Substitutions in a minibinder directed at a Herbaspirillum ArsR family regulator

The starting design was an 87-residue minibinder of four helices, modelled against an ArsR family transcriptional regulator from Herbaspirillum (possibly a single domain of it). All structures and binding effects described here were computed, not measured.

Target sequence: MNDYEKMQRADLRLRVLQVLSSVPGYRANESLVRQQLLERYAHALSQDALRGELAWLNEQGLLTYQGSDIVLASITQRGQDCAAGLVQVPGVKRPGPDEMLVAAGIGILRQL

Starting binder sequence: SEKKLKKKLVKKLKKELKEAFKKYNKGEISDSEFLEYFLAFLFAAHDSEDAKYKFLKENGIDVDLVKKYEDKVEEKVKEKLKEVEKQ

Predicted complex (target, then binder):
Amino acid sequence: MNDYEKMQRADLRLRVLQVLSSVPGYRANESLVRQQLLERYAHALSQDALRGELAWLNEQGLLTYQGSDIVLASITQRGQDCAAGLVQVPGVKRPGPDEMLVAAGIGILRQL
Amino acid sequence: SEKKLKKKLVKKLKKELKEAFKKYNKGEISDSEFLEYFLAFLFAAHDSEDAKYKFLKENGIDVDLVKKYEDKVEEKVKEKLKEVEKQ
Repeated sequence: MNDYEKMQRADLRLRVLQVLSSVPGYRANESLVRQQLLERYAHALSQDALRGELAWLNEQGLLTYQGSDIVLASITQRGQDCAAGLVQVPGVKRPGPDEMLVAAGIGILRQL
Repeated sequence: SEKKLKKKLVKKLKKELKEAFKKYNKGEISDSEFLEYFLAFLFAAHDSEDAKYKFLKENGIDVDLVKKYEDKVEEKVKEKLKEVEKQ
């Protein structure tokens, strides 16, 4: 895998975690995740490609998923920390400064 | 009174923040737009600069990042306060 492909996948993985961190209940089905990835981050990917990335993220302990026809993904605490820049995971892009502040803000807002 | 006015301001900014979060989740506003609403609420909700920065530190928020937004956020809070004063 070339450097460009590695960077694109690392970015995609961060965006999956960011989507799940922002949704009510910290979990979403595949359709919602694919929709958000396209609309917010311009990542157009197939269902099979998303499932590949979900499996990888699950192996890292960053999310769990269940189902076969309708996959439901749930972000873990470690996944939330990764998306907020509090933990670094090789293969996941580190969030920028504004993205770290957004993650902190969402965490505070959910406690209101 | 000033205490009553602050409560009205905080309540109004909290409502706007919740609406902004809904829009943010739909991809209708940017990270920086969401942050302006969040920080406006945060700035209005604290009585002093010391209380504000203590809260930020306790929540692991880098103060230097917040300073990047301070001018826009203070203007937003001032404009909202004027709106609340007219009611």

The binder lay along the target's largely hydrophobic C-terminal helix, which begins at Pro97. Binder Phe21, Phe34, Leu35 and Phe38 covered its exposed face, from Leu101 to Leu109. Binder Lys68 and Tyr69 engaged target Asp98, while binder Tyr24 and Asn25 reached a polar patch formed by target Ser22, Gln36 and Arg40. Each candidate was made by substitution in the best binder so far, the incumbent, and compared with it.

(1) Asn25Glu + Phe38Ile. Asn25, in helix 1, hydrogen-bonded to target Ser22 and Gln36; Phe38, in helix 2, rested on target Gly105 and Ile108. The pair was predicted to destabilize the complex. Glu25 kept only the backbone bond to Gln36, and Ile38 no longer reached Ile108. Either loss could have contributed.

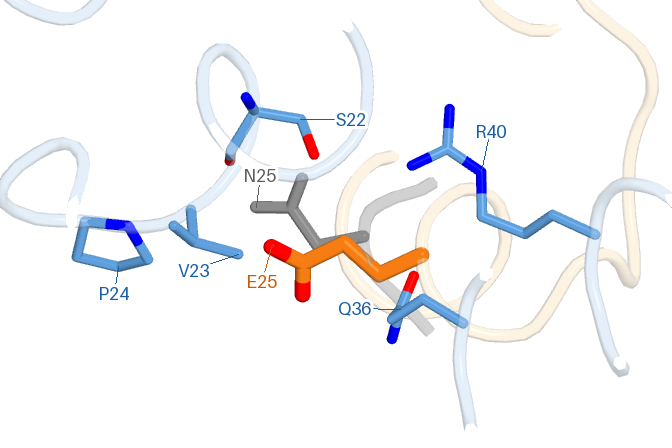
Asn25Glu near target Ser22, Gln36 and Arg40, with the old side chain gray, the new one orange and target residues blue. Dashes in these pictures mark polar contacts in a single prediction; a bond that most other predictions lack is treated as absent in the text.

(2) Asp31Asn + Phe41Tyr. In helix 2, Asp31 touched target Val102 close to the like-charged Glu99, and Phe41 lay against target Leu112. Both changes were predicted to be tolerated, without net gain, and the incumbent stayed. The packing survived, and removing the apparent charge repulsion brought no evident benefit.

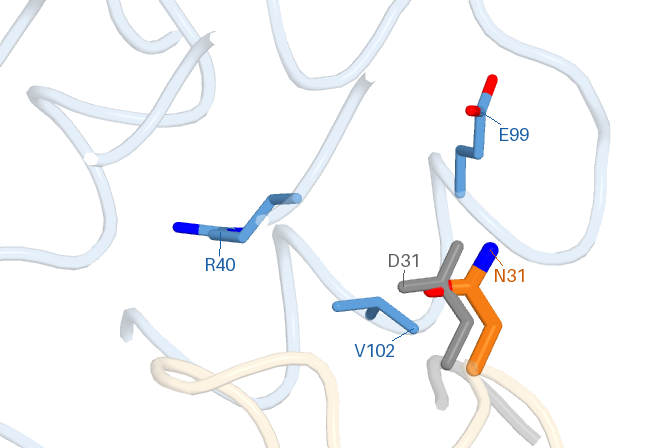
Asp31Asn with target Arg40, Glu99 and Val102.

(3) Phe21Ile + Phe34Leu. The two rings, from helices 1 and 2, shared target Ile106 and Leu109, and Phe34 also met Val102. Predicted affinity was far lower, and the binder could not be placed reliably. Shrinking both side chains probably left this hydrophobic stretch poorly covered.

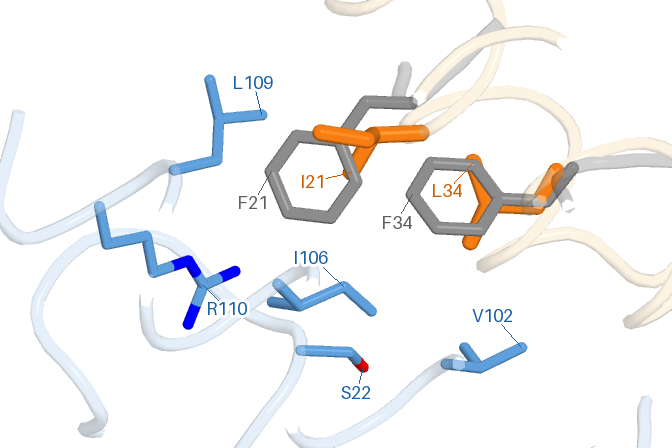
Phe21Ile and Phe34Leu with target Val102, Ile106, Leu109 and Arg110.

(4) Asp31Tyr + Leu35Ile. Asp31 bordered target Glu99 and Val102, and Leu35, one turn along helix 2, contacted target Asp98, Leu101 and Val102. The modelled interface deteriorated. Ile35 retained those partners, but Tyr31 traded Val102 for Asp98, and hydrogen bonds around binder residues 24 and 25 rearranged. These mixed changes pointed to no single cause.

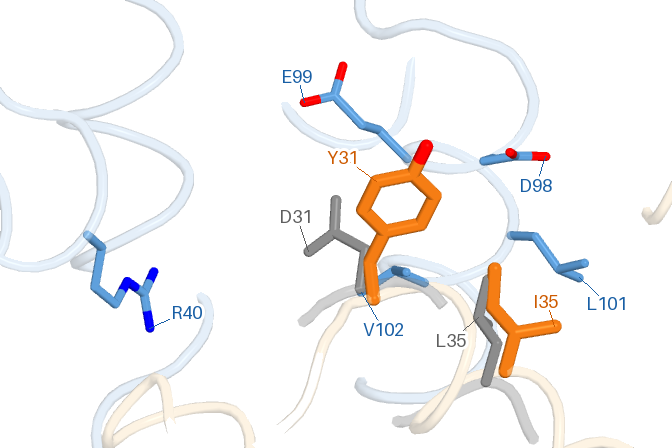
Asp31Tyr and Leu35Ile with target Asp98, Glu99, Leu101 and Val102.

(5) Asn25Ala + Gly27Ala. Asn25 bonded to target Ser22 and Gln36, while Gly27, in the following loop, grazed target Arg40. This candidate was predicted to stabilize the complex and became the incumbent. Both alanines made only light contact. Binder Tyr24, however, gained packing against target Ser22 and Ile106 and now bonded to Arg40 through backbone. The small side chains may have let Tyr24 settle more closely, outweighing the lost hydrogen bonds.

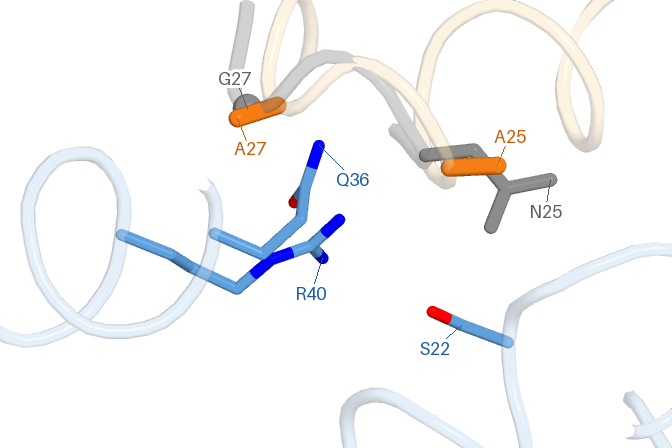
Asn25Ala and Gly27Ala with target Ser22, Gln36 and Arg40.

(6) Phe21Leu + Leu65Phe. In the new incumbent, Phe21 spanned target Ser22, Ile106, Leu109 and Arg110, and Leu65, in helix 4, touched target Pro97 and Leu101. The combination was predicted to be damaging. Leu21 lost Ser22 and Arg110 with nothing in return, which Phe65's added contact with target Asp98 apparently did not offset.

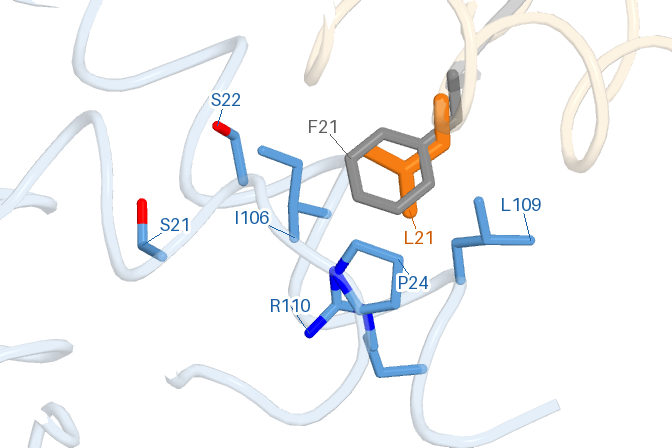
Phe21Leu with target Ser22, Ile106, Leu109 and Arg110.

(7) Leu35Phe + Asn59Met. Leu35 sat against target Asp98, Leu101 and Val102; Asn59, in helix 3, adjoined target Ile108. The modelled interface deteriorated sharply, leaving no dependable binding geometry. A ring may have been too bulky for the space at position 35, although Met59 could share responsibility.

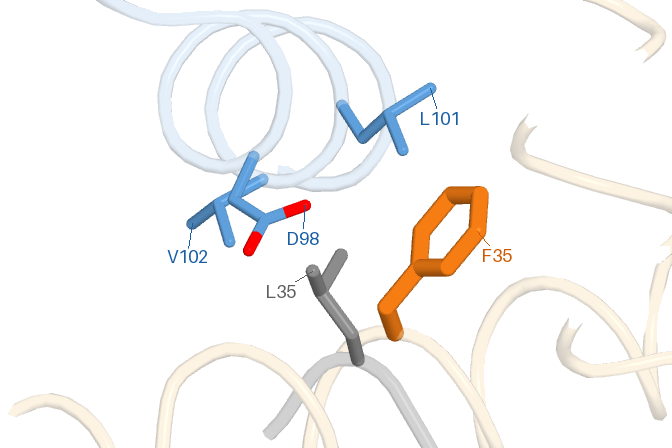
Leu35Phe with target Asp98, Leu101 and Val102.

(8) Leu35Tyr + Ile61Arg. Leu35 and the loop residue Ile61 both contacted target Leu101, with Ile61 also covering Ala104. These substitutions were predicted to destabilize the complex severely, and no convincing arrangement emerged. Crowding by the tyrosine and a charge against nonpolar surface were both plausible causes.

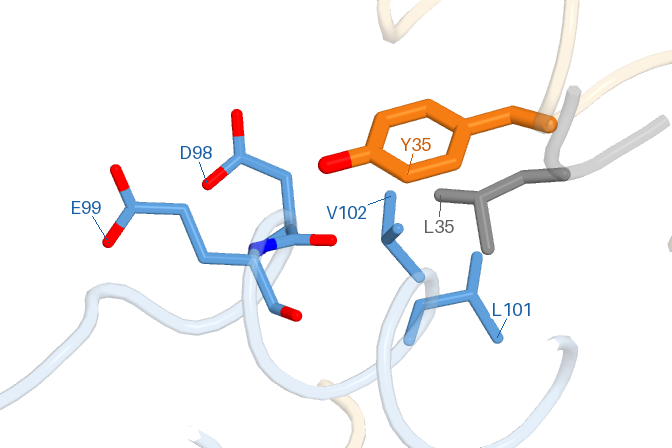
Leu35Tyr with target Asp98, Glu99, Leu101 and Val102.

(9) Val66Ala + Tyr69Ser. In helix 4, Val66 touched target Leu101, and Tyr69 both leaned on and hydrogen-bonded to target Asp98. Predicted affinity fell steeply. Neither replacement held a consistent contact with the target. Serine kept a hydroxyl but presumably lacked the reach to deliver it to Asp98.

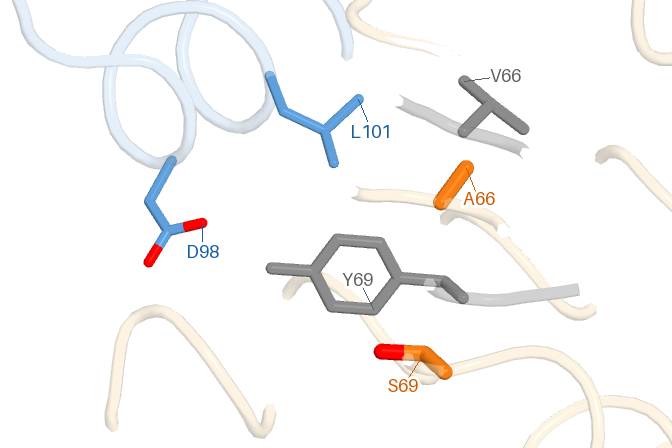
Val66Ala and Tyr69Ser with target Asp98 and Leu101.

(10) Tyr24Glu + Leu35Asn. Tyr24 bridged target Ser22, Arg40, Val102 and Ile106, and Leu35 covered target Leu101 and Val102 beside Asp98. The pair was predicted to be highly damaging, and the binder's position became uncertain. Two polar side chains probably could not replace the hydrophobic packing around Val102.

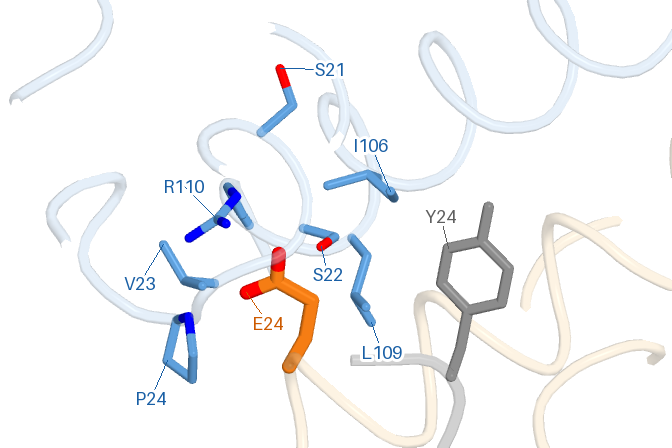
Tyr24Glu, overlaid on the incumbent's pose, with target Ser22, Ile106, Leu109 and Arg110.

(11) Phe21Ile + Asp47Glu. Phe21 contacted target Ser22, Ile106, Leu109 and Arg110, whereas Asp47, in a loop, had no regular partner on the target. Predicted affinity was much lower. Ile21 kept only Ile106, and binder Lys14 lost target Leu112. Since Glu47 also stayed clear of the target, the short, branched isoleucine was the likelier cause.

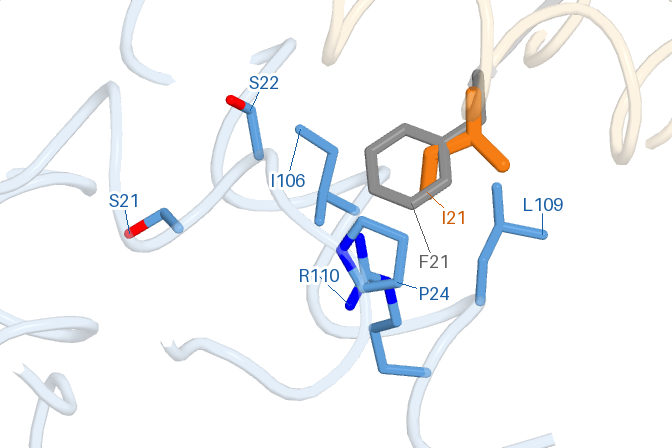
Phe21Ile with target Ser22, Ile106, Leu109 and Arg110.

(12) Leu17Val + Phe21Lys. These helix 1 neighbours both lay on target Leu109, and Phe21 extended to Ser22, Ile106 and Arg110. The modelled interface deteriorated. Val17 and Lys21 each touched Leu109 alone, as binder Phe38 now also did. Lysine gave up most of the ring's packing and may have been repelled by Arg110.

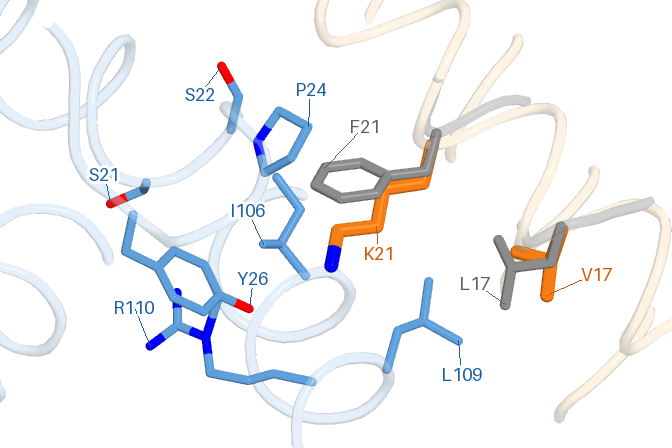
Leu17Val and Phe21Lys with target Ile106, Leu109 and Arg110.

(13) Phe21Glu + Leu65Val. Phe21 lay among target Ser22, Ile106, Leu109 and Arg110, and Leu65 met target Pro97 and Leu101. The pair was predicted to be advantageous and replaced the incumbent. Glu21 packed against Leu109 and Arg110 and formed a salt bridge with the arginine. Val65 kept its partners and added target Asp98, which binder Leu35 ceased to touch. Charge pairing could explain why glutamate fared better than isoleucine, leucine or lysine, but its effect was not separated from that of Val65.

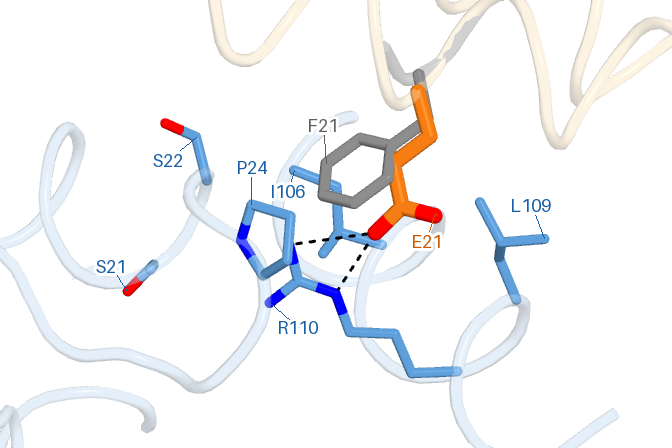
Phe21Glu with target Ile106, Leu109 and Arg110.

(14) Leu35Trp + Val65Arg. Leu35 now touched target Leu101 and Val102, and Val65 touched target Pro97, Asp98 and Leu101. The candidate was predicted to destabilize the complex greatly and yielded no trustworthy placement. Two large side chains probably overcrowded the space around Leu101, whatever attraction arginine had for Asp98.

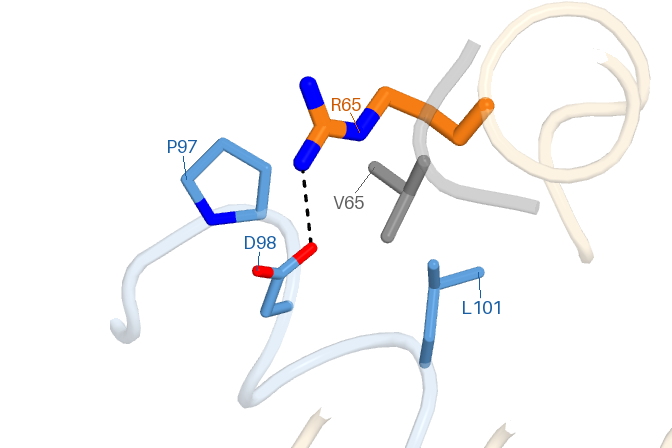
Val65Arg with target Pro97, Asp98 and Leu101.

(15) Phe34Leu + Tyr69His. Phe34 covered target Val102, Gly105, Ile106 and Leu109; Tyr69 packed against and bonded to target Asp98. The modelled interface deteriorated markedly. His69 preserved the hydrogen bond without the packing, and Leu34 reached only Ile106. Gains by binder Ala25 and Val66 did not compensate, suggesting that the lost ring coverage mattered more.

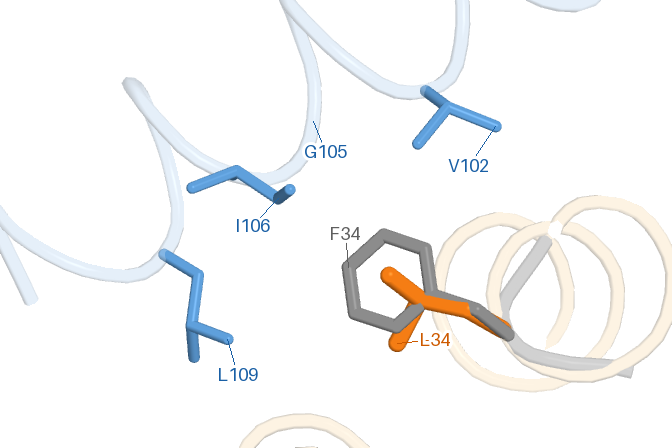
Phe34Leu with target Val102, Gly105, Ile106 and Leu109.

(16) Tyr24Leu + Ile29Gln. Tyr24 lay among target Ser22, Arg40, Val102 and Ile106, while the loop residue Ile29 only brushed Arg40. Predicted affinity dropped far below the incumbent's, with no well-defined docking position. Leucine probably could not span both target surfaces as tyrosine did, though Gln29 may also have disturbed the loop.

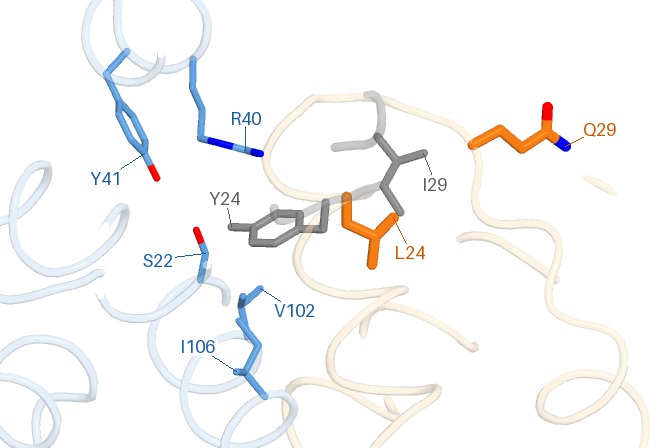
Tyr24Leu and Ile29Gln, overlaid on the incumbent's pose, with target Ser22, Arg40, Val102 and Ile106.

The best design was candidate 13, carrying Phe21Glu + Asn25Ala + Gly27Ala + Leu65Val. Its interface was modelled with confidence, and its predicted affinity was much higher than that of the starting design.

Final binder sequence: SEKKLKKKLVKKLKKELKEAEKKYAKAEISDSEFLEYFLAFLFAAHDSEDAKYKFLKENGIDVDVVKKYEDKVEEKVKEKLKEVEKQ

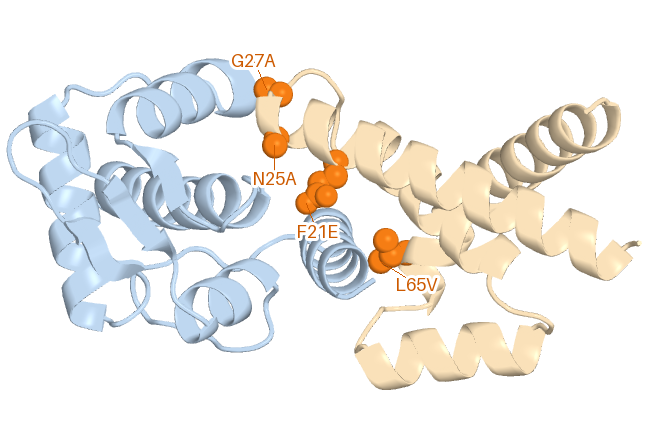
The final complex, with the target pale blue, the binder pale orange and side chains that differ from the start as orange spheres.

Because substitutions were always paired, the preferences at single positions remained inferences. The predictions favored hydrophobic coverage of the target helix from Leu101 to Leu109, carried by phenylalanines at binder positions 34 and 38, leucine at 35 and isoleucine at 61. They also favored tyrosine at 24, linking that helix to target Ser22 and Arg40, with small alanines nearby at 25 and 27. At the edges, the preferred binder offered glutamate at 21 to target Arg110, and lysine at 68 and tyrosine at 69 to target Asp98, with a compact valine at 65. Changes to avoid, on these predictions, included smaller side chains at 24, 34, 38 or 69; aromatic, polar or beta-branched residues at 35; isoleucine, leucine or lysine at 21; and arginine at 61 or 65, beside target Leu101.